A minibinder for a Bacillota thioesterase domain-containing protein

The binder covers a patch of strands and neighboring loops on its target, a thioesterase domain-containing protein from Bacillota. It is a helical chain of 93 residues. Every structure and binding outcome described here is computed, not measured.

Target sequence: MGGLMEKMKEDPFANYLGITIEDVEEGYAKVSMEVKEHLLNFHGSTNGGAIFSLADVAFACASNSHNQAAVGIAMTMYYMQASEIGDRLVAIAREETKPNRLGVYRIEVLNDKEELIALAEGMVYRKKDKLVP

Starting binder: GEEESEEDEELSPEARLMMLRIRSAFRRIARRAKNEERKEVLERLIRMIENELAGEEDDEGDDEADDELDRLMDKFLAGADAAAVEAAEEEQQ

Each variant is compared with the parent sequence, the best design up to that point.

What happens with M19I, where Met19 of binder helix 2 rests against target Val104? The mutation is predicted to be neutral. Isoleucine keeps that contact, so a branched hydrophobic side chain seems to serve equally well.

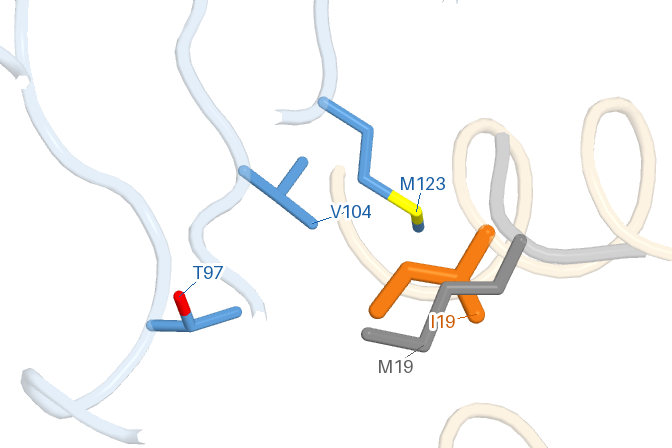
M19I near target Thr97, Val104 and Met123, with the old side chain gray, the new one orange and target residues blue. Only one of the repeated predictions is pictured each time, with dashes for its possible hydrogen bonds; the discussion ignores those that don't recur across predictions.

How do R21Q and D63E fare, given that Arg21 forms a salt bridge with target Glu121, and Asp63 a salt bridge and backbone hydrogen bond with target Lys128? The variant ranks about the same. Both new residues only graze those partners, suggesting that these charge pairs contribute little.

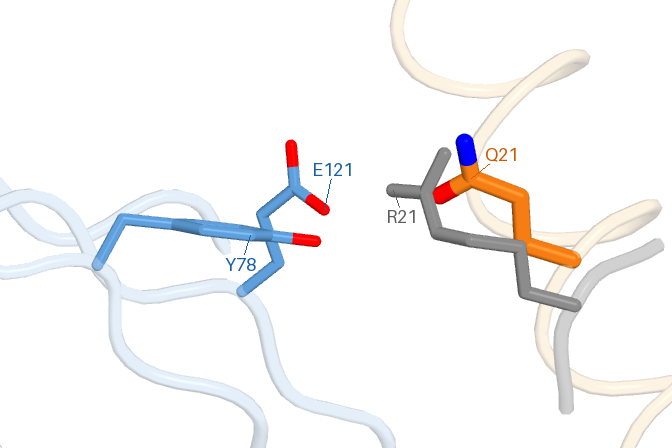
R21Q beside target Tyr78 and Glu121.

What does D74N do, where Asp74 of binder helix 4 pairs with target Lys127? Predicted binding is essentially unchanged. Asparagine hydrogen bonds to the lysine, which may make up for the lost salt bridge.

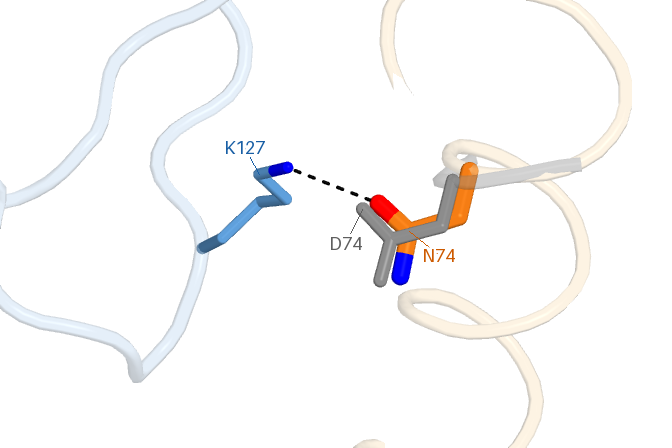
D74N with target Lys127.

What about M18V, R44M and M73V, when Met18 lies against target Val104 and Glu121, Arg44 has no lasting partner, and Met73 meets target Tyr125? This variant ranks better and becomes the parent sequence. Val18 keeps the old contacts, Met44 remains unengaged, and Val73 adds target Val71. The binder shifts, bringing its Asp74 against target Lys127. Compact valines may let the helices settle more snugly, but no single mutation can be credited.

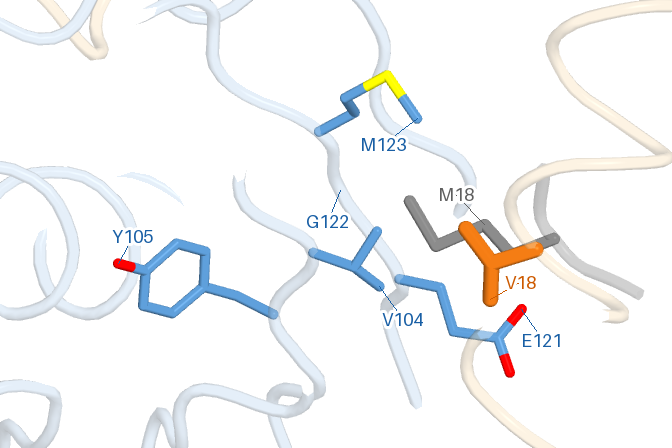
M18V among target Val104, Tyr105, Glu121, Gly122 and Met123.

How do F26R, A82E and A83L fare, with Phe26 touching target Ile73 and neither alanine steadily engaged? Predicted binding is far weaker. Arg26 leans on Ile73 and hydrogen bonds to its backbone, while positions 82 and 83 stay unengaged. Binder Leu45 loses Ile73, and binder Glu14 approaches the like-charged target Glu96. A charge may disrupt this hydrophobic patch, though the other mutations could share the blame.

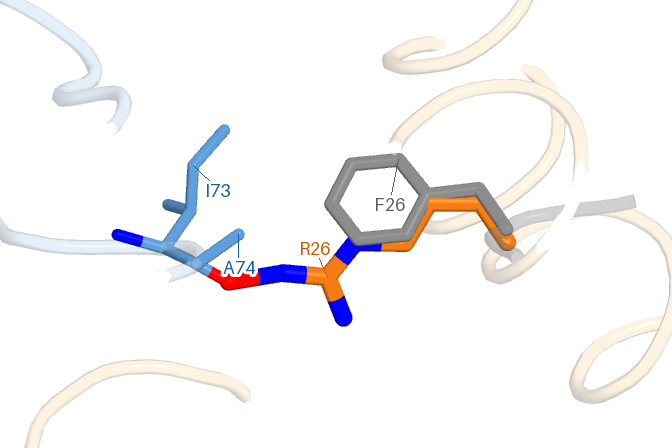
F26R next to target Ile73 and Ala74.

What follows from M19L and D66W, where Met19 now touches target Val104 and Met123, and Asp66 contacts target Lys128 and forms a salt bridge with Arg101? The pair is predicted to be neutral. Leu19 retains only Val104. Trp66 lies against target Arg101, Lys127 and Lys128 and hydrogen bonds to Tyr125, but the binder moves and its Asp70 loses the salt bridge to Arg101. Gains and losses may cancel.

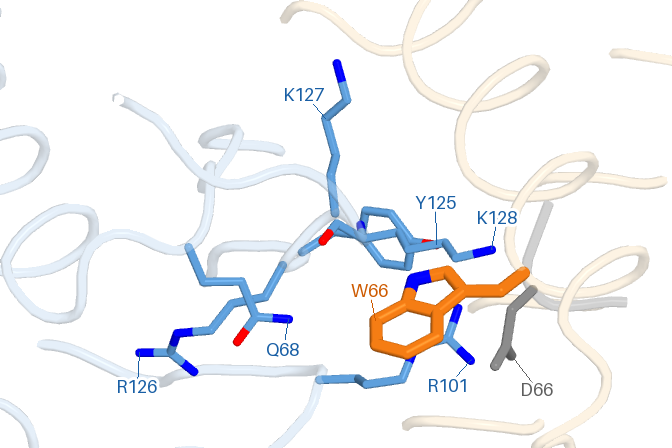
D66W with target Gln68, Arg101, Tyr125, Arg126, Lys127 and Lys128.

Does E7A matter, when Glu7 of binder helix 1 has no steady target partner? The ranking hardly moves. Alanine has no partner either, and binder Glu52 loses its hydrogen bond to target Asn100 at no apparent cost.

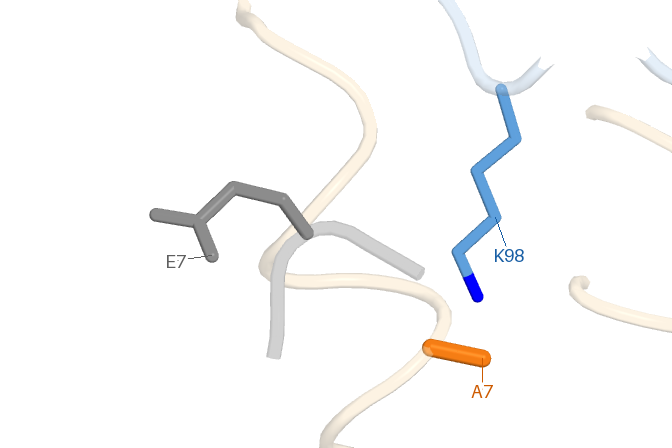
E7A and target Lys98, with the old binder overlaid on the new pose.

What comes of V73W and E89A, where Val73 sits against target Val71 and Tyr125 and Glu89 has no regular contact? The variant is expected to be a weaker binder. Ala89 stays unengaged, while Trp73 additionally reaches target Ile73 and Lys127. However, packing is lost between binder Ile49, Asp70 and Asp74 and target Leu102, Tyr125 and Lys127, respectively. The bulky ring probably props the surfaces apart.

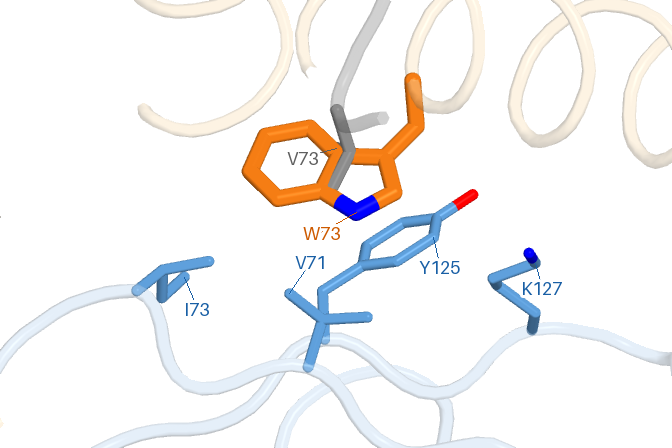
V73W amid target Val71, Ile73, Tyr125 and Lys127.

What about I22L, I49M and D70R? Ile22 touches target Ala74 and Met123, and Ile49 target Leu102 and Met123. Asp70 has a salt bridge to target Arg101, hydrogen bonds to Tyr125 and the Lys128 backbone, and packing against Tyr125 and Lys127. The combination ranks far worse. Leu22 and Met49 keep their partners, but Arg70 merely brushes Tyr125. As the binder shifts, its Val73 leaves target Val71 and its Glu14 nears target Glu96. Reversing a charge beside these basic target residues is the likeliest cause, although it is not tested alone.

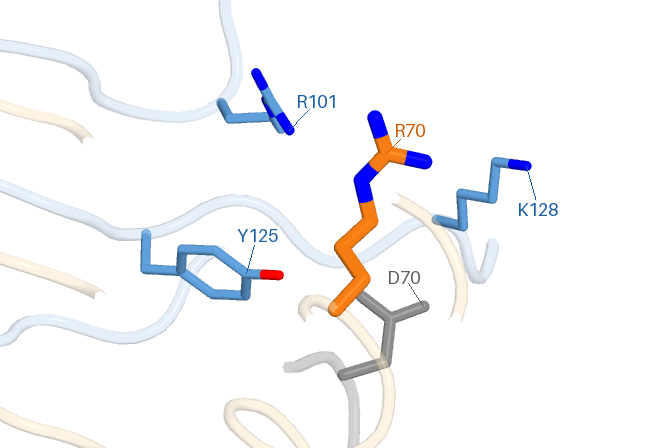
D70R near target Arg101, Tyr125 and Lys128, with the old binder overlaid on the new pose.

How do F26L and E89Q perform, with Phe26 on target Ile73 and Glu89 unengaged? Together they are predicted to be neutral. Neither new residue holds a target contact. The ring thus appears dispensable, hinting that its removal alone does not explain the F26R variant.

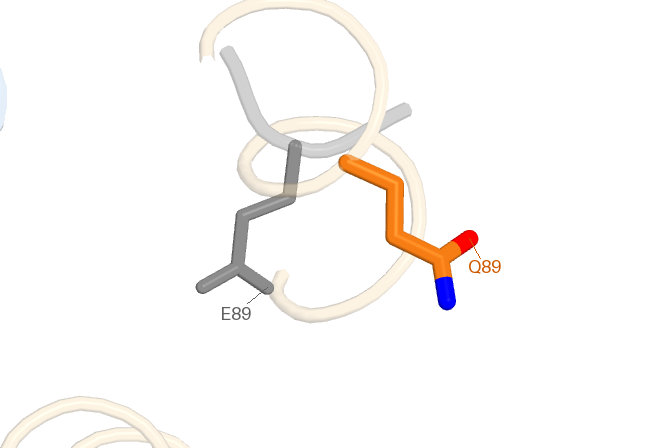
E89Q, with the old binder overlaid on the new pose and no target residue close enough to draw.

What is the effect of E57W, A83V and E89D, where only Glu57, in a binder loop, has a steady partner, forming a salt bridge with target Lys98? Predicted binding stays about level. The binder shifts, Trp57 skims target Asn100, and the other two remain unengaged. This salt bridge seems optional.

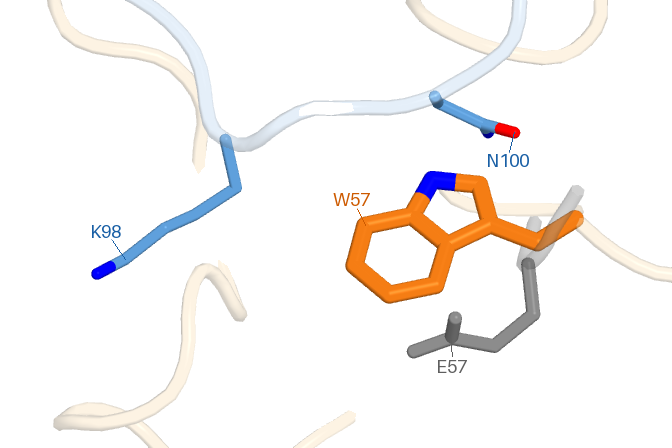
E57W near target Lys98 and Asn100.

What does L77F do, when Leu77 of binder helix 4 now only grazes target Val71, Gly72 and Ile73? It is predicted to be beneficial and joins the parent sequence. The binder repositions and Phe77 rests against Ile73. The larger ring probably fills space that leucine leaves open on this hydrophobic strand.

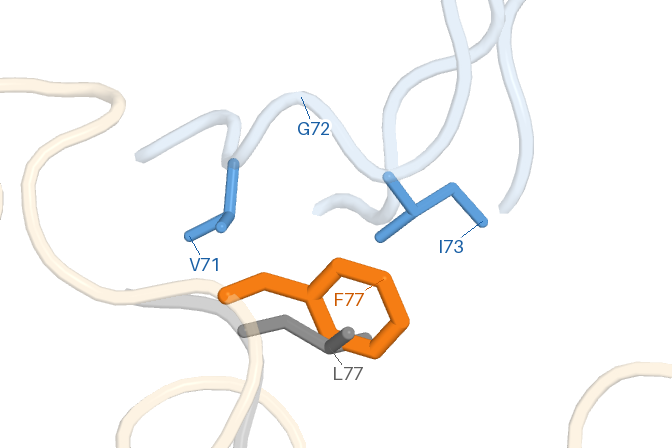
L77F over target Val71, Gly72 and Ile73.

And M48I, where Met48 of binder helix 3 lies across target Arg101, Leu102 and Tyr125? It ranks much like the parent sequence. The shorter isoleucine gives up Tyr125, so the remaining packing appears sufficient.

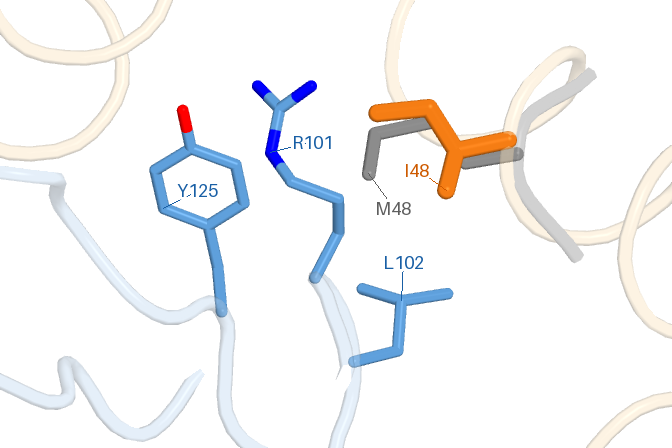
M48I with target Arg101, Leu102 and Tyr125.

What happens with D8L and V18A, where Asp8 brushes target Lys98 and Val18 meets target Val104 and Glu121? The predicted effect is neutral. Leu8 has no steady partner and Ala18 scarcely reaches the valine's, suggesting that close packing at position 18 is not essential.

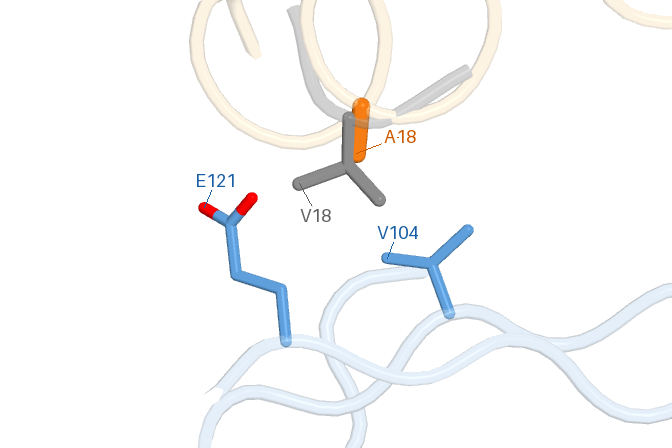
V18A opposite target Val104 and Glu121.

How do M19F and I22V fare, with Met19 against target Val104 and Met123, and Ile22 against target Ala74 and Met123? Predicted binding is stronger, and both enter the parent sequence. Phe19 adds target Thr97 and Leu102, Val22 keeps its partners, and binder Asp66 gains a salt bridge to target Lys128. The ring plausibly covers surface that isoleucine and leucine miss, though the smaller Val22 may also help.

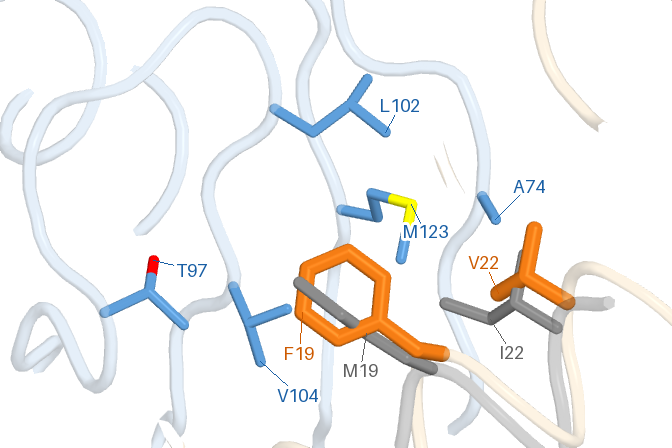
M19F and I22V with target Ala74, Thr97, Leu102, Val104 and Met123.

What results from E10D and F77D, where Glu10 packs and forms a salt bridge with target Lys98, and Phe77 covers target Ile73? The pair is predicted to be deleterious. Asp10 loses the lysine, and Asp77 meets target Val71 instead of Ile73. A carboxylate likely suits this hydrophobic strand poorly, but the lost salt bridge may also count.

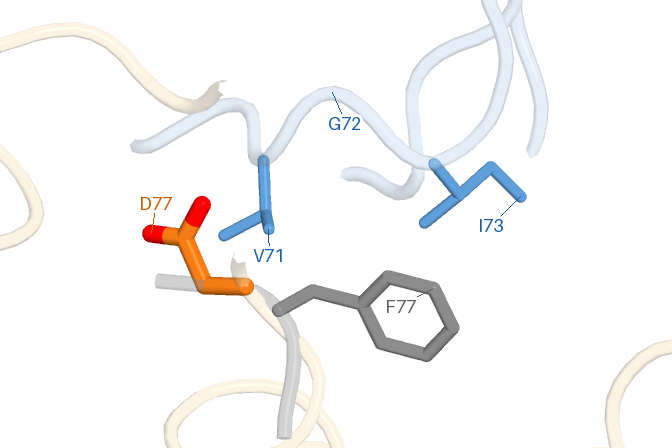
F77D beside target Val71, Gly72 and Ile73.

The best design carries M18V, M19F, I22V, R44M, M73V and L77F. It ranks far better than the start, and its interface is predicted with confidence.

Final binder: GEEESEEDEELSPEARLVFLRVRSAFRRIARRAKNEERKEVLEMLIRMIENELAGEEDDEGDDEADDELDRLVDKFFAGADAAAVEAAEEEQQ

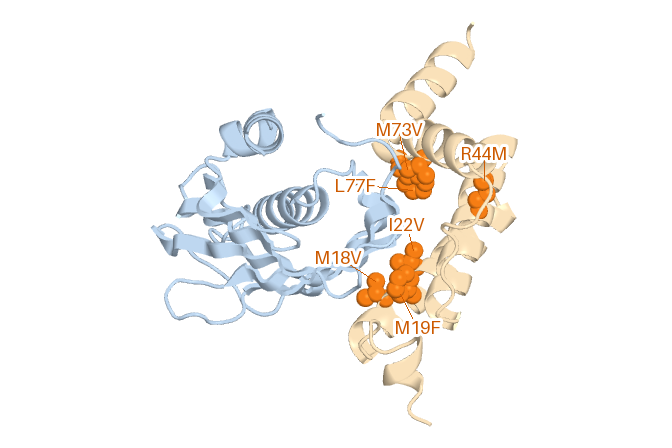
The final complex, with the target pale blue, the binder pale orange and side chains that differ from the start as orange spheres.

What does this target want from a binder? The predictions favor hydrophobic coverage of its strands: binder Phe19 over target Leu102, Val104 and Met123, Phe77 on target Ile73, and compact valines at binder positions 22 and 73, with Leu45, Met48, Ile49 and Leu69 completing the surface. Among these mutations, only L77F is tested alone.

Beside target Arg101, Tyr125, Lys127 and Lys128, the predictions favor keeping the acidic Asp70, while binder positions 21, 57, 63, 66 and 74 appear more forgiving. With the caution that each comes from a combined variant, they argue against arginine at binder position 26 or 70, aspartate at 77, and a side chain as bulky as tryptophan at 73.